The target is a DUF465 domain-containing protein from Allopusillimonas soli: MDQWKNWLEQALQQFEELKAAEKVLYTRLQEAERINDFALSASLREQWFRMKVRTLALNNEIVEHLDKQPPH

The starting binder is a nanobody: EVQLVESGGGLVQPGGSLRLSCTASGMDVSGYFMGWYRQAPGNQRELAATISGDGFKYYADSVKGRFTISRDKNTVYLQMNSLKPEDTAVYYCHLLSVDFSPGDPGYWGQGTQVTVSS

This is the structural model for those sequences.
Amino acid sequence: MDQWKNWLEQALQQFEELKAAEKVLYTRLQEAERINDFALSASLREQWFRMKVRTLALNNEIVEHLDKQPPH
Amino acid sequence: EVQLVESGGGLVQPGGSLRLSCTASGMDVSGYFMGWYRQAPGNQRELAATISGDGFKYYADSVKGRFTISRDKNTVYLQMNSLKPEDTAVYYCHLLSVDFSPGDPGYWGQGTQVTVSS
């Protein structure tokens, strides 16, 4: 029980950190697009998408972990 | 009601090709990742490829250069070329909203078997 809950708490914290990083990248992307910095925009868009995929992968681990909740 | 209909699996020899398709009905897919997970016996499911509504594509390192993901409206395709025995797995279509909350399972297909064997 304690190890199951500890893993879940850490995973949810990591999920929030990834979402925060995604938002930072998106804000920087919007500014790069506003000033027509095409090289920076392309790089930030790729980084932003990779962060979204990392978040998706972590979510699948969370879903699988929730399915393994120990009995009382 | 959301339904995912998968097709295209089967048995092929090493070096062969297969094309998987998955059609979603009962939903607007424009805000969704559409893609494929795979699970070999005794292993955890792994994300093989996914594509966003904006057309951004991701491939796992193990399939990059051999698999191509694409989508047309409500259908996602996975073209699998140069198949190897290690590609043998059940392939699951998966849809997840790009704005998902943690713990959202998304929508899963029933799975289609791909077997690569001599």

The site is helical. On the target, Leu12 and Phe15 lie beside a stretch running from Arg45 to Glu64, which presents the hydrophobic Phe49, Val53 and Leu56 and the polar Asn59 and Asn60. The nanobody meets this surface with all three CDR loops and its framework residue Tyr37. Residues are numbered sequentially along each chain, not by an antibody scheme. All structures and rankings here are computer predictions, and none has been measured. Each candidate is compared with the parent sequence, the best design up to that point.

We begin in CDR3 with Pro102Ala and Gly103Asn. The proline rests against the target's Leu12 and Phe15, and the glycine backbone hydrogen-bonds to the target's Asn59. This candidate ranks far lower, and no reliable binding pose emerges. Alanine offers less hydrophobic surface and asparagine may restrict the loop, but their effects cannot be separated.

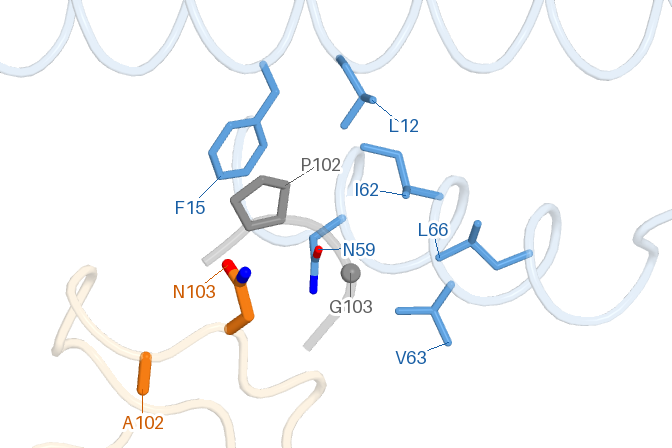
Pro102Ala and Gly103Asn overlaid on the parent's pose near target Leu12, Phe15 and Asn59, with old side chains in gray, new ones in orange and target residues in blue. Dashes in these pictures mark polar contacts in a single prediction; the text follows the consensus of the predictions, so the two can differ.

Next, Gly103Asp is paired with Tyr58His, which replaces a CDR2 ring lying on the target's Val53. The pair ranks lower. Histidine still reaches Val53, but the aspartate makes no stable contact, and binder residues 103 and 104 both lose their backbone bonds to the target's Asn59. New hydrogen bonds appear from binder Tyr37 to target Asn60 and from the Phe100 backbone to target Lys19, suggesting that the binder settles differently without making up the loss.

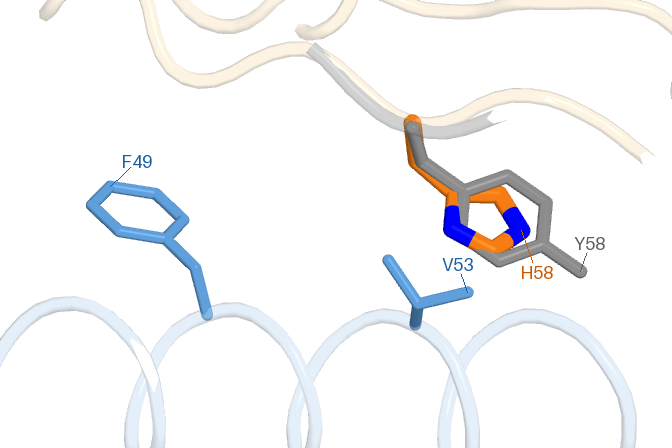
Tyr58His beside target Phe49 and Val53.

Phe100Ile and Asp104Ser both alter CDR3. The phenylalanine nestles among the target's Phe15, Thr55, Leu56 and Asn59, while the aspartate bonds to Asn59 through its backbone. Again the candidate ranks lower. Serine preserves that bond, but isoleucine no longer reaches Thr55 or Leu56, so poorer filling of this space is the likelier cause.

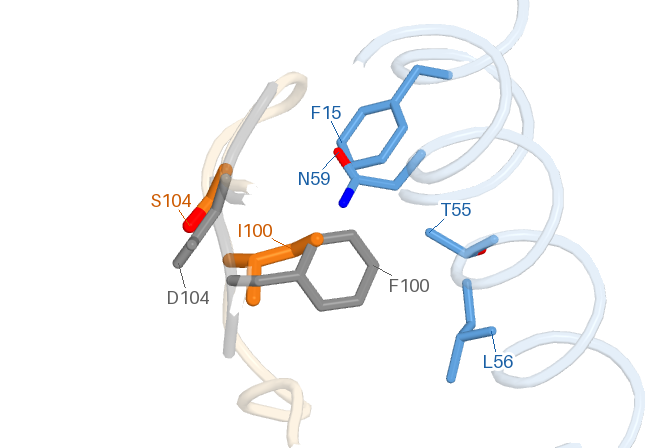
Phe100Ile and Asp104Ser with target Phe15, Thr55, Leu56 and Asn59.

Phe56Tyr adds a hydroxyl to a CDR2 ring that leans on the target's Arg45 and Phe49, and Pro102Asn changes the residue facing the target's Leu12 and Phe15. The result ranks far lower and has no dependable pose. A polar amide is plausibly a poor partner for that hydrophobic patch, although the tyrosine may contribute.

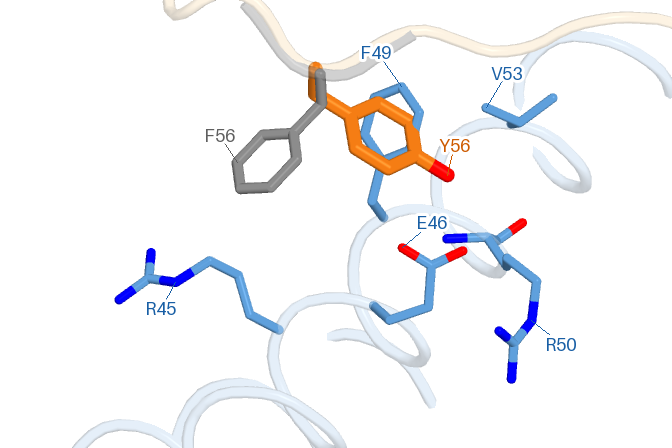
Phe56Tyr overlaid on the parent's pose near target Arg45 and Phe49.

Gly103Ser tests the glycine at the target's Asn59 alone. It ranks lower, and its placement on the target is uncertain. Glycine can adopt backbone angles that other residues disfavor, and this loop may depend on that freedom.

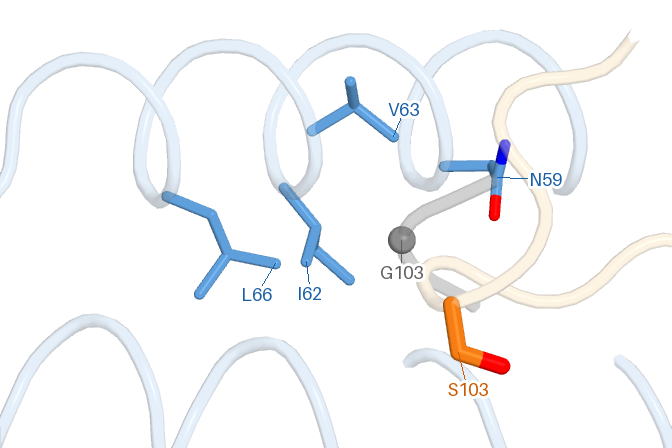
Gly103Ser near target Asn59, Ile62, Val63 and Leu66.

Tyr58Trp and Phe100Tyr enlarge two aromatic residues, the first on the target's Val53 and the second among its Phe15, Thr55, Leu56 and Asn59. This candidate ranks higher and becomes the parent sequence. Tryptophan spans both Phe49 and Val53 of the target. Tyrosine keeps most of the old ring's packing and hydrogen-bonds to the backbone of target Thr55, while binder Tyr37 gains a bond to target Asn60. Broader hydrophobic coverage and a well-placed hydroxyl could each help.

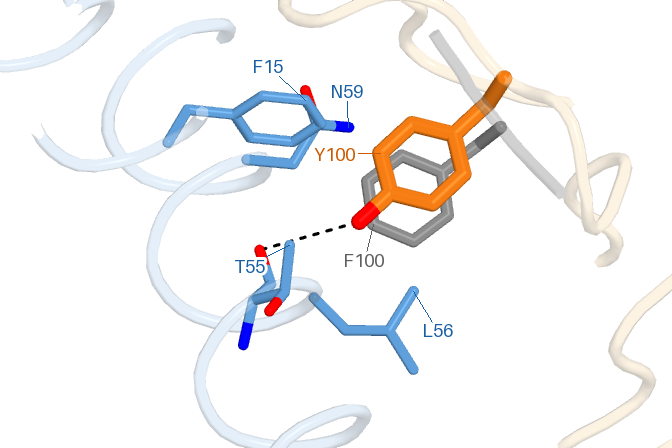
Phe100Tyr among target Phe15, Thr55, Leu56 and Asn59.

Now consider Phe33Tyr with Phe56Ser. In the parent, Phe33 of CDR1 touches the target's Lys52 and Leu56, and Phe56 touches its Arg45 and Phe49. The pair ranks higher, and both replacements are carried forward. Tyrosine stays on Leu56 and serine on Phe49, but the contacts with Lys52 and Arg45 disappear, as does the bond from binder Tyr37 to target Asn60. These contacts do not explain the gain.

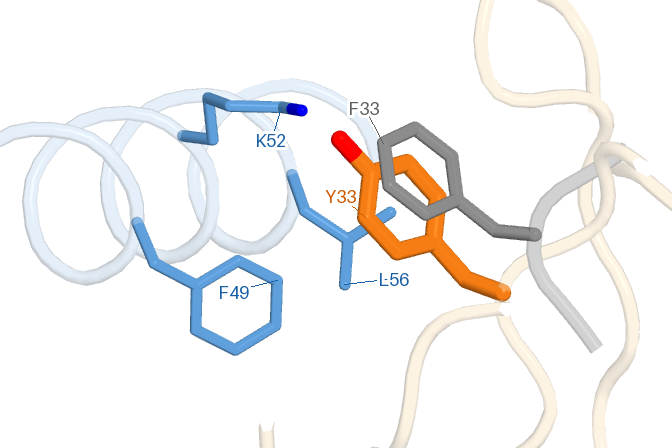
Phe33Tyr beside target Phe49, Lys52 and Leu56.

Pro102Val changes only the residue resting on the target's Leu12 and Phe15. It ranks higher, so valine joins the parent sequence. The partners remain the same. A branched hydrophobic side chain may fit them more snugly, or removing the proline ring may relax the loop.

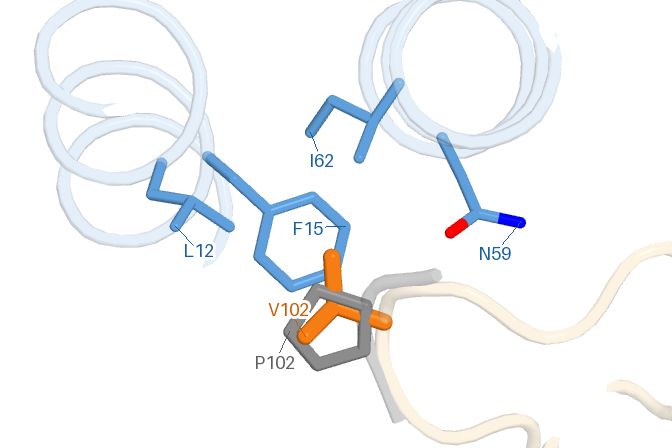
Pro102Val with target Leu12, Phe15, Asn59 and Ile62.

Gly103Tyr puts a large ring on the residue whose backbone binds the target's Asn59. The candidate ranks far lower. Yet the backbone bond survives, the ring reaches the target's Leu12, Ile62 and Leu66, and binder Tyr33 gains a hydrogen bond to target Lys52. Added contacts need not make a better design, and here they may come at the price of a strained loop.

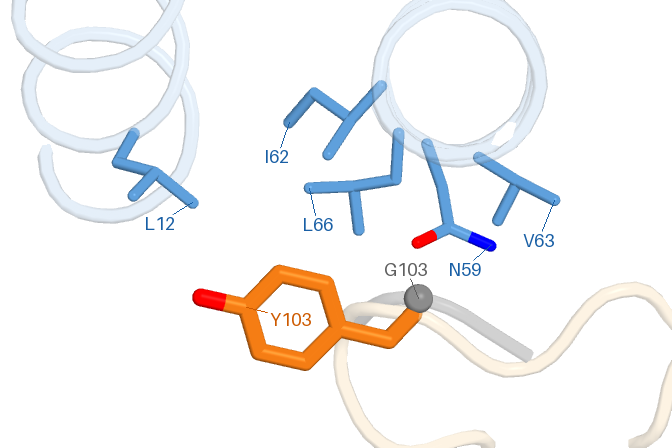
Gly103Tyr among target Leu12, Asn59, Ile62, Val63 and Leu66.

Gly103Phe, at the same Asn59 contact, comes with Tyr33Val, which removes a ring that in the current parent covers the target's Phe49 and Leu56. Together they rank far lower, with no trustworthy pose. Losing the glycine could be enough, and valine may also be too short for that surface.

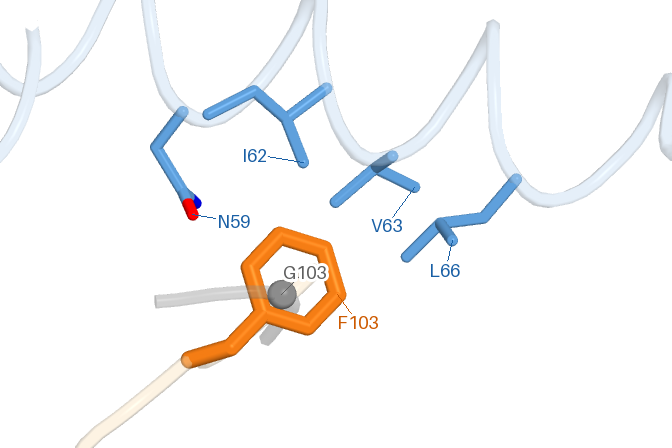
Gly103Phe overlaid on the parent's pose near target Asn59, Ile62, Val63 and Leu66.

Tyr33Arg places a charge over the target's Phe49 and Leu56. Alongside it, Tyr100Phe removes the hydroxyl from a residue now hydrogen-bonded to the backbone of target Thr55 and Leu56. This combination ranks far lower and cannot be placed with confidence. Phe100 was compatible with a pose in the starting design, which casts more suspicion on arginine, perhaps ill-suited to a hydrophobic surface next to the target's positive Lys52.

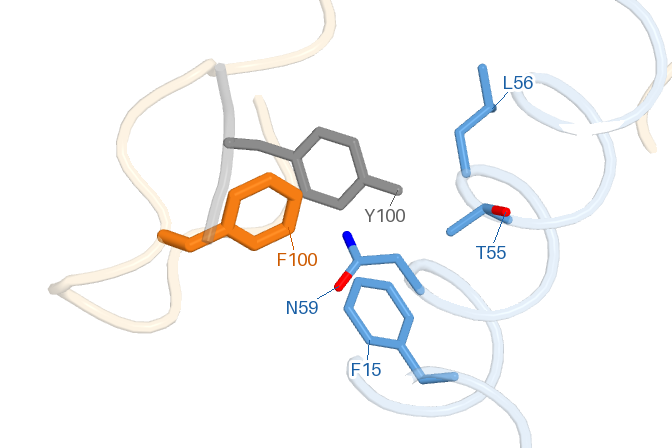
Tyr100Phe overlaid on the parent's pose among target Phe15, Thr55, Leu56 and Asn59.

Gly103Thr gives the glycine at the target's Asn59 a small, branched side chain. It ranks far lower. Threonine touches the target's Leu66 but loses the backbone bond to Asn59. Since small and large replacements both fare poorly, backbone geometry is a better explanation than size alone.

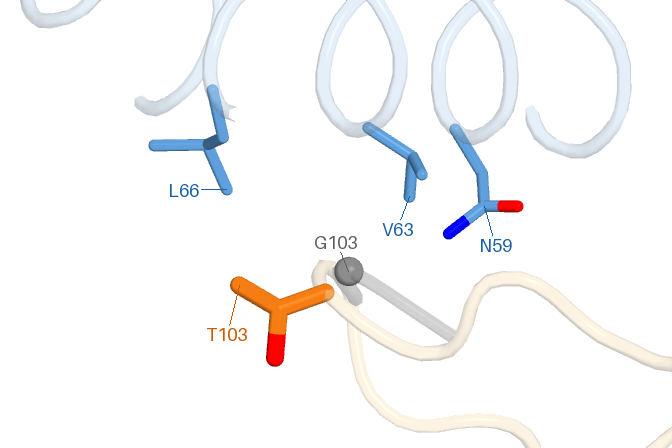
Gly103Thr near target Asn59, Val63 and Leu66.

Ser56Pro alters the CDR2 residue on the target's Phe49, and Val102Ile lengthens the side chain on its Leu12 and Phe15. The candidate ranks about level with the parent sequence, which is kept. Proline still touches Phe49, though binder Trp58 no longer does, and isoleucine keeps Phe15 while trading Leu12 for the target's Ile62. Both positions seem to allow some variation, unless opposing effects cancel.

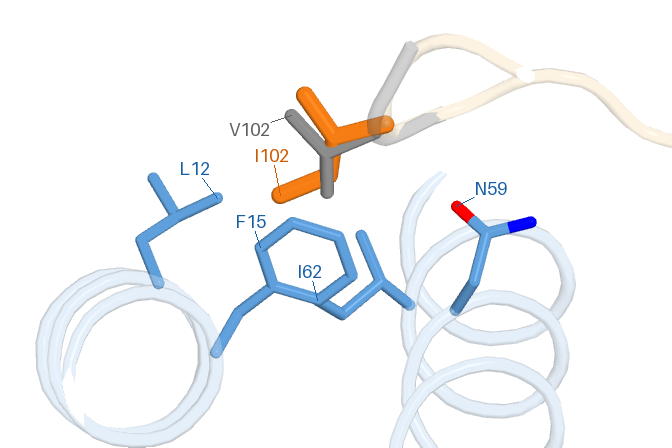
Val102Ile with target Leu12, Phe15, Asn59 and Ile62.

Pro105Ile replaces a CDR3 residue that only grazes the target's Asn60 and Val63. It ranks far lower, and no convincing pose is found. So little contact can hardly account for this; the proline more likely shapes the loop that presents its neighbors to the target.

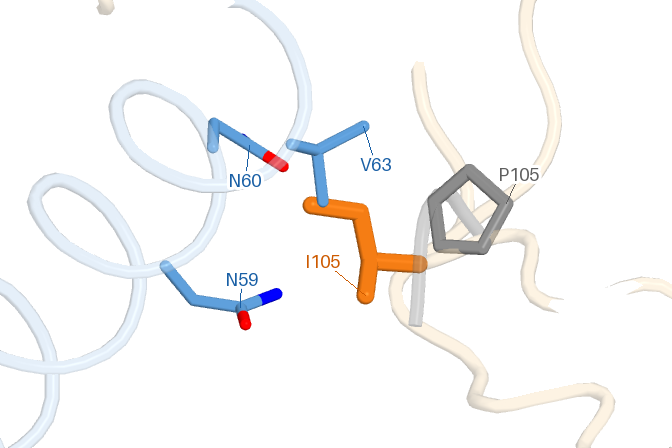
Pro105Ile overlaid on the parent's pose near target Asn59, Asn60 and Val63.

Ser56Tyr enlarges the residue on the target's Phe49, while Gly103Ser revisits the contact with its Asn59. The pair ranks far lower, without a reliable pose. Gly103Ser was already harmful in an earlier parent, so the tyrosine's share is unclear.

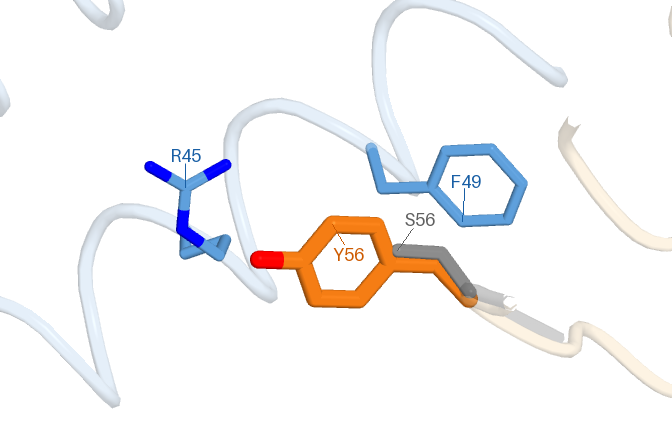
Ser56Tyr overlaid on the parent's pose near target Arg45 and Phe49.

Tyr33Phe and Trp58Tyr restore two starting residues. In the parent, Tyr33 covers the target's Phe49 and Leu56, and Trp58 its Phe49 and Val53. This candidate ranks lower. Phenylalanine keeps both partners, but Tyr58 loses Phe49 and binder Thr50 loses Val53. Reduced coverage by CDR2 is a reasonable explanation, although the missing hydroxyl at position 33 may matter too.

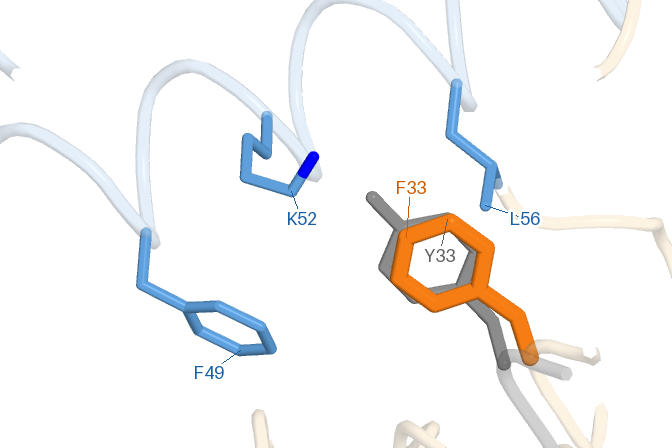
Tyr33Phe beside target Phe49, Lys52 and Leu56.

The best design overall carries Phe33Tyr, Phe56Ser, Tyr58Trp, Phe100Tyr and Pro102Val. It ranks far higher than the start and has a confidently predicted interface.

Its sequence is: EVQLVESGGGLVQPGGSLRLSCTASGMDVSGYYMGWYRQAPGNQRELAATISGDGSKWYADSVKGRFTISRDKNTVYLQMNSLKPEDTAVYYCHLLSVDYSVGDPGYWGQGTQVTVSS

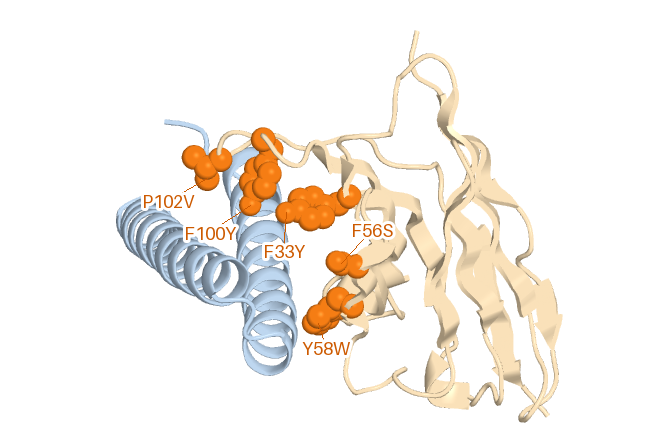
The final complex, with the target in pale blue, the binder in pale orange and side chains that differ from the start as orange spheres.

For this target, the predictions favor aromatic residues over the hydrophobic helix face: tyrosine at binder position 33 on Phe49 and Leu56, tryptophan at 58 across Phe49 and Val53, and tyrosine at 100, packing on Phe15 and bonding to the backbone of Thr55 and Leu56. Each entered with another replacement, so its individual value is inferred. Binder position 56 can be small, and framework Tyr37 sits against the target's Asn60.

At binder position 102, the predictions favor a compact hydrophobic residue facing the target's Leu12 and Phe15, with valine the only improvement shown in isolation. They also favor preserving the backbone bonds from binder residues 103 and 104 to the target's Asn59. The clearest things to avoid are replacing Gly103 and exchanging Pro105 for isoleucine, probably because both disturb the shape of CDR3. On weaker evidence from paired replacements, avoid non-aromatic residues at 33 and 100, and alanine or asparagine at 102.